User: The target is a pentapeptide repeat-containing protein from Cyclobacterium.

Target sequence: MSGESFQKELFDQINYSESRMTGESYDNCKFTGCDFSNSDLRRIEFIDCLFVNCNFSLTNIADTAFKSVGFEQCKIMGIDFGKCDDFLFAASFTGCNLDYSIFHGKNLKKIKFDHCSLKDVDFSNADLTLAIFDSCDLLAASFFKTILEKADFRTAYNYSFDPENNKVKKAKFSVTGLPGLLSKYNLDVEY

Starting minibinder, 64 residues: DSDDDEVLGARLFRKYTNEGNPRFHLIFLIRDADGHRFLLVITIDIDLADNNKPTIRVRIAPLD

Backbone model:
């Protein structure tokens, strides 16, 4: 039994790295300026929630449910999304720093990353069909055995991966980004 | 000095490079003497095709 359920609440400037969350379910809630860093969110459910200016770095999200959740201007570094609950997982990210995070094996069809830092993020074995990387920094991000059909990289930058190790049918690239698909040849490219 | 910094948490991640080589991130969340927080990230790549040669990178990522 028994964690609390919260609906349509605003949680502002709360330091959850020092205060445990009391709820097990949050529906249509907004979190602004909250600090979840190094906290334990295991088995908490977030439905239709919005996180603005929150810090999730090194948060434990094992079996955490994110169902139609928005992240805006959040620090989400070193988070293993492969450990969260897969049922109805849906998230969007705008202006977030996701560096060192893991999406290994995750279903991310149609996900949107907008103006995000995605440095050293692991997308290996993920399904990114129709995903959008709008103005995202993908330096050292891993795409290995990844489904990228119709994924949109036209405004993304710093990516480097081998198309032959991925499924890239109809993926969209800018011309200036194409050398990132040839990195295995160690070409000397002049612009 | 080293006694003023506090390690608040640590994580070890194993992942793979684009070439399928092992990559490890050892990540520490640290509070410095002024109370500011940062991540210290140690990345180790293992080159399976070159006798398991390690390459090590260190980065600091501020949080505050």
């Amino acid at each position: 039994m028994s964690g609390e359920s919260f609906q349509k609440e605003l949680f502002d400037q709360i330091n959850y790295s020092e205060s445990r969350m009391t709820g097990e379910s949050y529906d249509n809630c907004k979190f602004t300026g909250c600090d979840f860093s190094n906290s334990d969110l295991r088995r908490i459910e977030f439905i239709d929630c919005l996180f603005v200016n929150c810090n999730f770095s090194l948060t434990n999200i094992a079996d955490t449910a994110f169902k139609s959740v928005g992240f805006e201007q959040c620090k989400i570094m070193g988070i293993d999304f492969g450990k969260c609950d897969d049922f109805l997982f849906a998230a969007s990210f705008t202006g977030c720093n996701l560096d060192y995070s893991i999406f290994h094996g995750k279903n991310l069809k149609k996900i949107k990353f907008d103006h995000c830092s995605l440095k050293d993020v692991d997308f290996s074995n993920a399904d990114l069909t129709l995903a959008i990387f709008d103005s995202c920094d993908l330096l050292a991000a891993s795409f290995f055995k990844t489904i990228l059909e119709k994924a949109d990289f036209r405004t993304a930058y710093n990516y480097s991966f081998d198309p032959e190790n991925n499924k890239v049918k109809k993926a969209k690239f800018s011309v200036t980004g194409l050398p990132g698909l040839l990195s295995k040849y160690n070409l000397d490219v002049e612009y | 000095d080293s006694d003023d910094d506090e390690v608040l948490g640590a994580r070890l991640f194993r992942k793979y490079t684009n070439e399928g080589n092992p990559r490890f991130h050892l990540i520490f969340l640290i509070r410095d003497a002024d109370g500011h927080r940062f991540l210290l990230v140690i990345t180790i790549d293992i080159d399976l095709a070159d006798n398991n040669k390690p390459t090590i990178r260190v980065r600091i990522a501020p949080l505050d």

Where does the binder sit?

Model: Its four strands lie across a site made mostly of loops. The target offers a largely hydrophobic patch (L58, M77, Y100, I102), acidic residues (D35, D120, D122) and accessible backbone from A140 to F143. All structures and binding effects here come from computation, not measurement.

User: What does Y16I/A61V do in the binder?

Model: The modelled interface improves, and this mutant becomes the working design. On the first strand, I16 keeps the backbone hydrogen bond to target S142; on the fourth, V61 meets target M77, as alanine does. Binder K15 also gains a salt bridge to target D120. Both new residues suit strands, but neither can be credited alone.

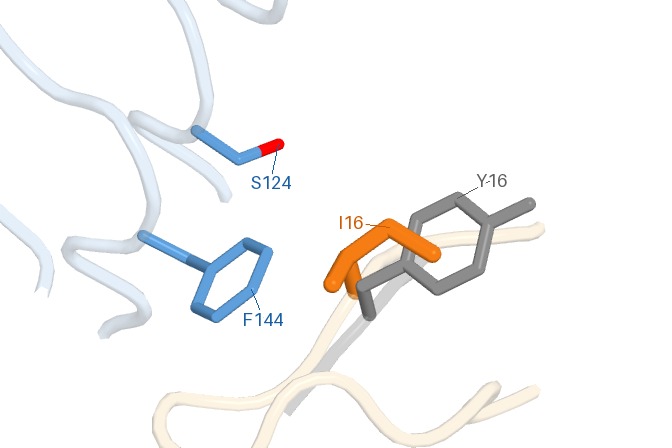
Y16I beside target S124 and F144, with the old side chain gray, the new one orange and target residues blue. The close-ups each come from a single predicted structure, whose polar contacts are dashed; the text counts only contacts that most of the models share.

User: What about R11N/L39F?

Model: Predicted affinity is lower, so the pair is dropped. Binder R11 rests against target L58 and hydrogen-bonds to its backbone, whereas the shorter asparagine only grazes it. On the third strand, F39 retains leucine's contacts with target S57, L58 and M77. Lost reach at position 11 is one possible cause.

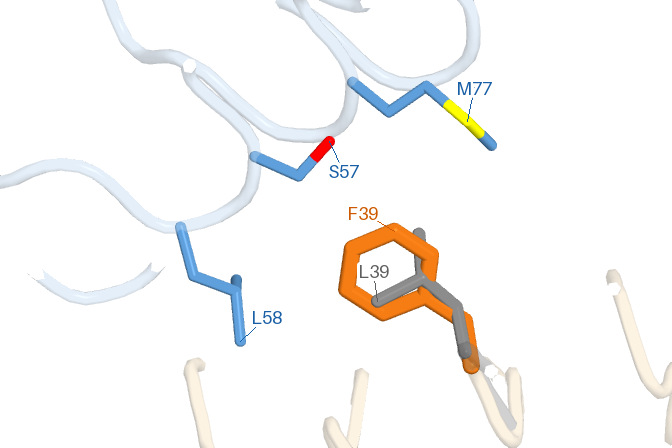
L39F beside target S57, L58 and M77.

User: And L39K?

Model: Predicted affinity decreases sharply, and leucine stays. The mutant cannot be placed reliably on the target, so its contacts are unknown. Burying a charge against the nonpolar side chains of target L58 and M77 is probably costly.

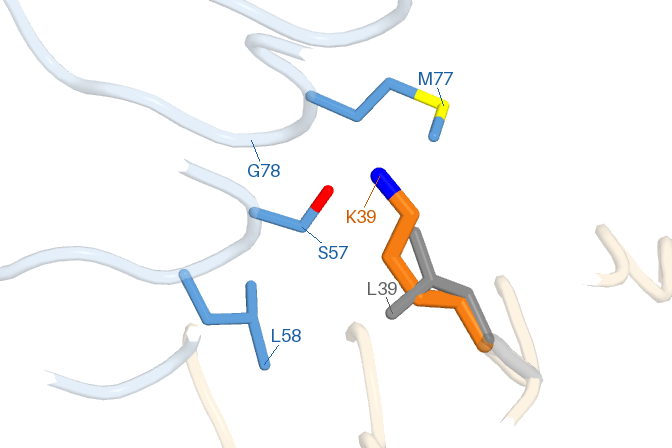
L39K laid onto the earlier pose, with target S57, L58, M77 and G78.

User: How does I16K fare?

Model: Predicted affinity is about the same, and isoleucine remains. The bond to target S142 survives because it uses the binder's backbone, which may explain the tolerance for a different side chain.

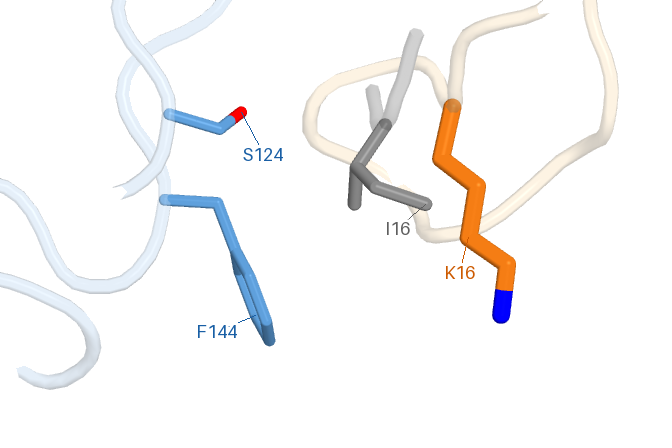
I16K near target S124 and F144.

User: What happens with N18S?

Model: Predicted affinity increases, and S18 joins the working design. Like asparagine, this loop serine hydrogen-bonds to the backbone of target A141, F143 and S160 and touches F161. It adds a bond from its own backbone to target S142, suggesting that the smaller polar side chain lets the loop settle better.

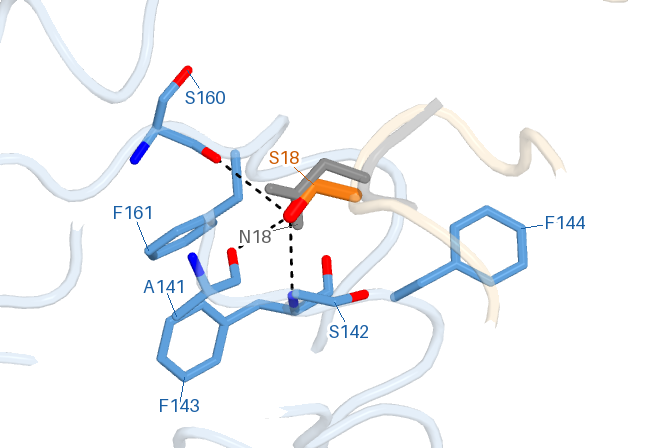
N18S among target A141, S142, F143, S160 and F161.

User: And K15E/R23D/I27L?

Model: The modelled interface deteriorates greatly, leaving no dependable placement, and none is kept. In the working design, K15 lies against target D122, R23 forms a salt bridge with target D120, and I27 touches target L58 and Y100. Two new carboxylates probably repel the acidic patch, though the leucine's effect cannot be separated.

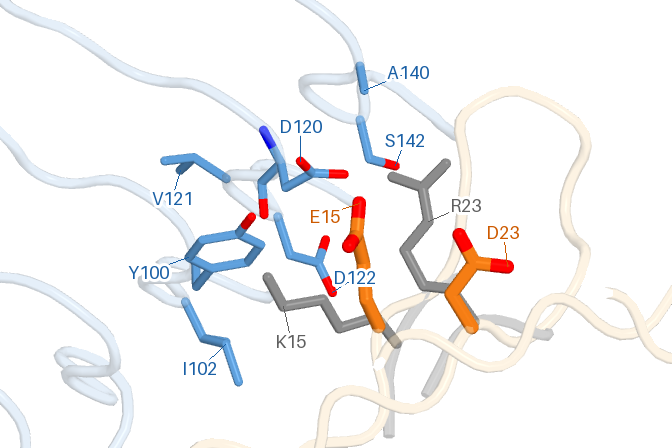
K15E and R23D near target Y100, D120, D122 and A140.

User: What does G20A do?

Model: Predicted affinity is much lower, so glycine stays. This second-strand residue only brushes target F144, and alanine makes no lasting contact. That explains little; glycine may permit a backbone shape that alanine strains.

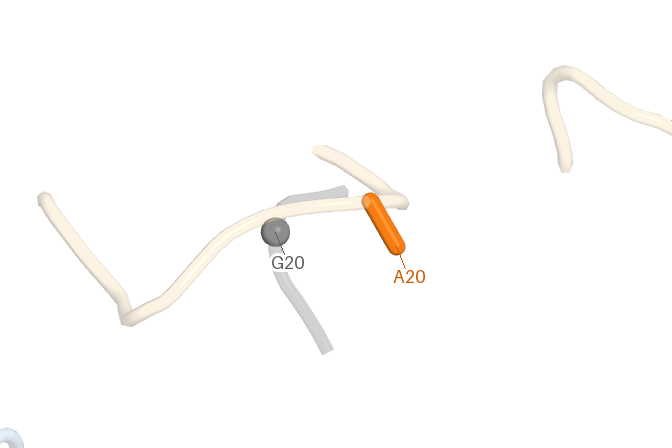
G20A, with the old binder laid onto the new pose and no target residue near enough to draw.

User: What about R11Q?

Model: Predicted affinity hardly changes, and the replacement is not adopted. Glutamine still rests against target L58 but lacks arginine's hydrogen bonds to target N38 and the L58 backbone. New contacts elsewhere, including binder F13 against target L58, may compensate.

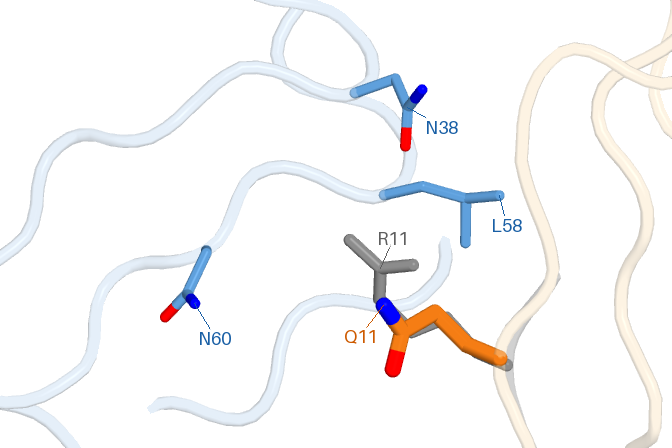
R11Q beside target N38, L58 and N60.

User: How about R23N/F28E/R37Q?

Model: The modelled interface deteriorates, and the mutant is set aside. Binder R23 and R37 form salt bridges with target D120 and D35 respectively, and the shorter, neutral amides lose both, a plausible cause. Binder position 28 only skims target L58 with either side chain.

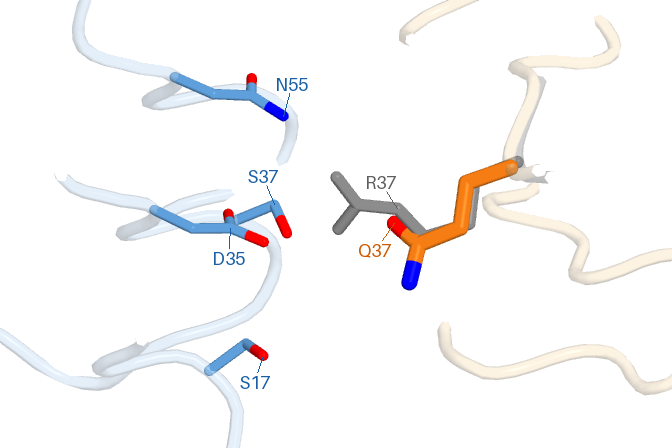
R37Q near target S17, D35, S37 and N55.

User: And L63A?

Model: Predicted affinity holds roughly steady, and leucine is retained. This loop residue's backbone bond moves from target K75 to N55, while binder D64 takes up the bond to K75. The leucine side chain appears to contribute little.

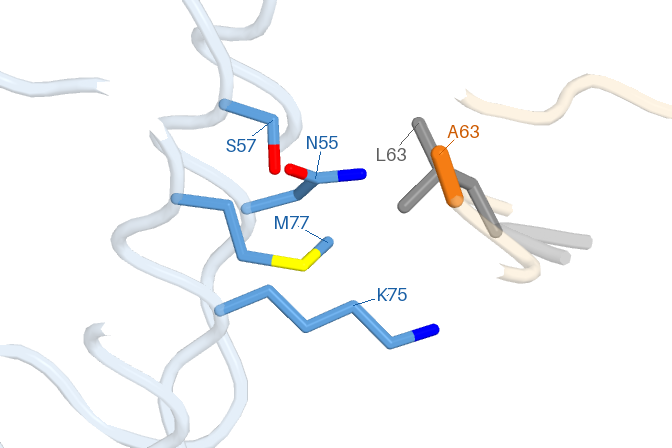
L63A beside target N55, S57, K75 and M77.

User: What comes of R11Q/K15A/N51G?

Model: Predicted affinity is higher, and all three enter the working design. Q11 keeps the contact and backbone bond with target L58 but loses the bond to target N38. A15 gives up lysine's bonds to the backbone of target Y100 and D120 while still touching D122. Loop position 51 has no stable target contact either way. Binder I16 and T17 gain backbone bonds to target D122 and S142, so alanine may let the first strand lie closer, although its effect is not isolated.

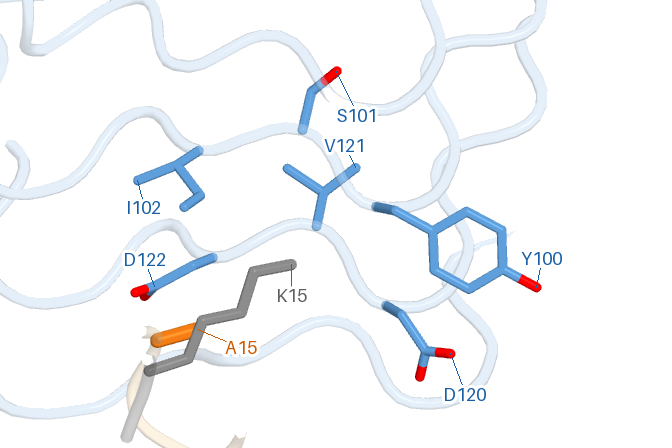
K15A near target Y100, I102, D120 and D122.

User: What about L8I/F13Y/S18E?

Model: Predicted affinity decreases, so none carries forward. I8 preserves the backbone bond to target N38, and Y13 adds contact with target D80 and a bond to the G78 backbone. E18, however, loses serine's bonds to the backbone of target A141, F143 and S160, which may outweigh those gains.

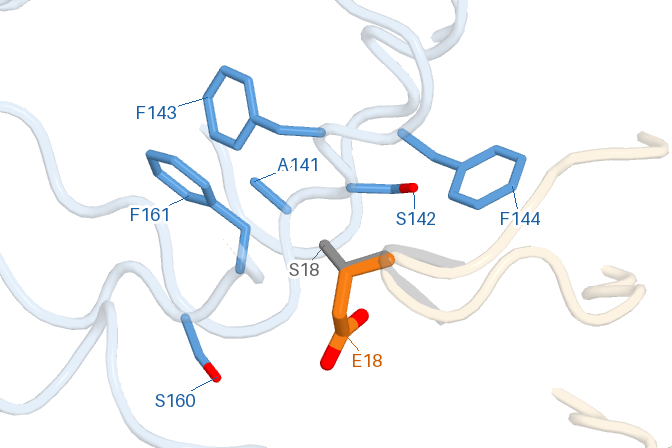
S18E among target A141, S142, F143, S160 and F161.

User: And L8Y/S18H?

Model: This mutant's predicted affinity is lower, leaving the working design unchanged. Y8 keeps the backbone bond to target N38. H18 leans against target S160 and F161 but loses the same bonds as glutamate, suggesting that its ring fits poorly here, though Y8 may contribute.

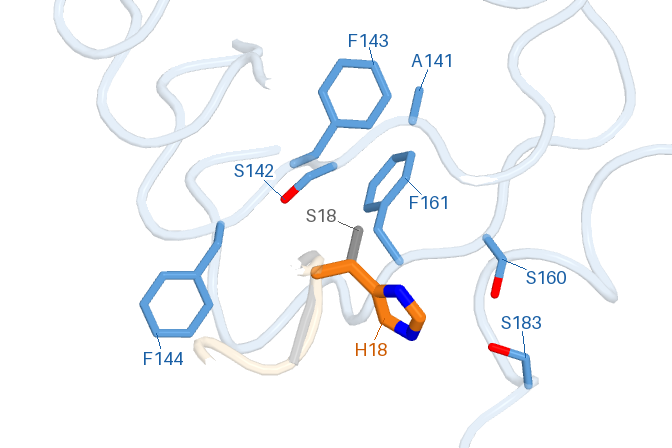
S18H among target A141, F143, S160, F161 and S183.

User: How does A15K/I16Y/S18N fare?

Model: The modelled interface deteriorates markedly, and these starting residues are not restored. K15 makes a salt bridge with target D120, but Y16 lacks isoleucine's backbone bond to target D122 and its contacts with S124 and F144. Binder positions 17 and 18 also lose their backbone bonds to target S142. Close backbone pairing seems to matter more than the added charge pair.

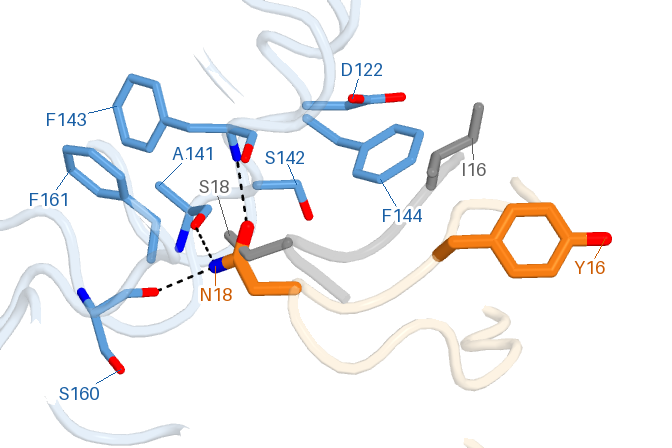
S18N and I16Y near target D122, S142, F144 and F161.

User: What does I16F do?

Model: Predicted affinity is essentially unchanged, so isoleucine stays. Phenylalanine meets target H104 instead of S124 and F144, while keeping the backbone bonds to target D122 and S142. Those bonds may count for more than the side chain.

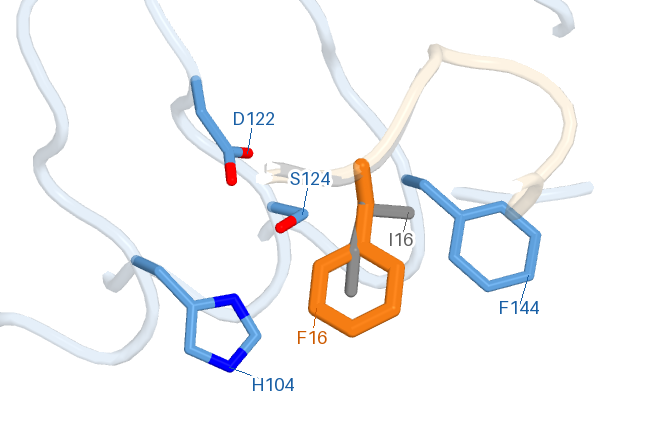
I16F beside target H104, D122, S124 and F144.

User: And R23M/R37K?

Model: Predicted affinity decreases, and both arginines remain. K37 preserves the salt bridge to target D35 and the bond to S37. M23 loses the bridge to target D120 and the bond to the A140 backbone, making it the likelier cause.

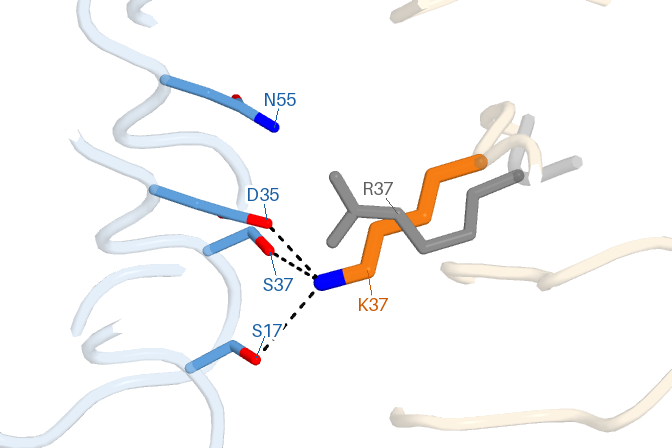
R37K near target S17, D35, S37 and N55.

User: What about A15F?

Model: Predicted affinity is far lower, and alanine is kept. The ring touches target D120 as well as D122, but it may crowd the strand and shield those carboxylates from water without offering hydrogen bonds.

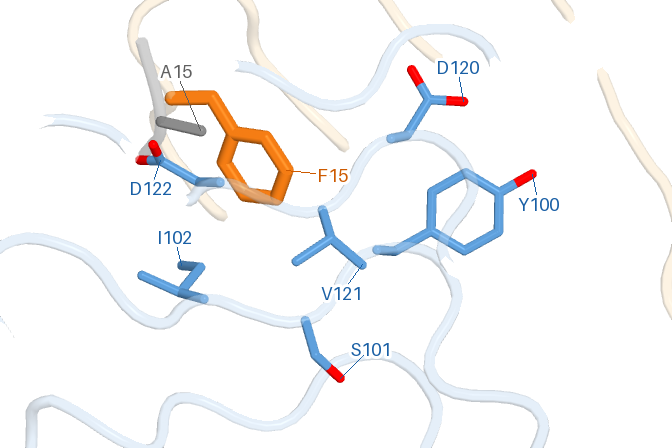
A15F near target Y100, I102, D120 and D122.

User: Which design is best overall?

Model: The one carrying R11Q/K15A/Y16I/N18S/N51G/A61V. Its predicted affinity is far higher than the starting design's, and its interface is modelled with confidence.

Final sequence: DSDDDEVLGAQLFRAITSEGNPRFHLIFLIRDADGHRFLLVITIDIDLADGNKPTIRVRIVPLD

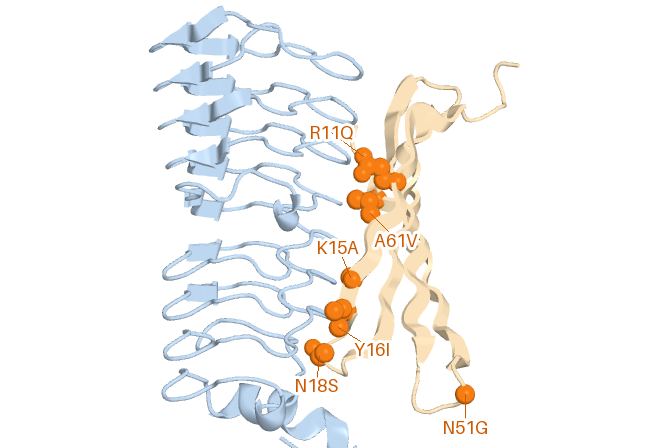
The final complex, with the target pale blue, the binder pale orange and side chains that differ from the start as orange spheres.

User: What does this target want from a binder?

Model: The predictions favor backbone bonds from binder positions 16 to 18 to target D122 and S142, with small alanine at 15 and hydrogen-bonding serine at 18. Binder F13, I27, L39, V41 and V61 cover the hydrophobic patch, while R23 and a positive residue at 37 pair with target D120 and D35. Binder position 11 accepts glutamine or arginine, and 16 and 63 tolerate some variety.

They also favor keeping the binder's glycine at 20 and avoiding lysine at 39 or an aromatic ring at 15. Less certainly, since the evidence comes from combined replacements, they argue against large side chains at 18, removing the positive charge at 23, and facing the target's acidic patch with acidic residues.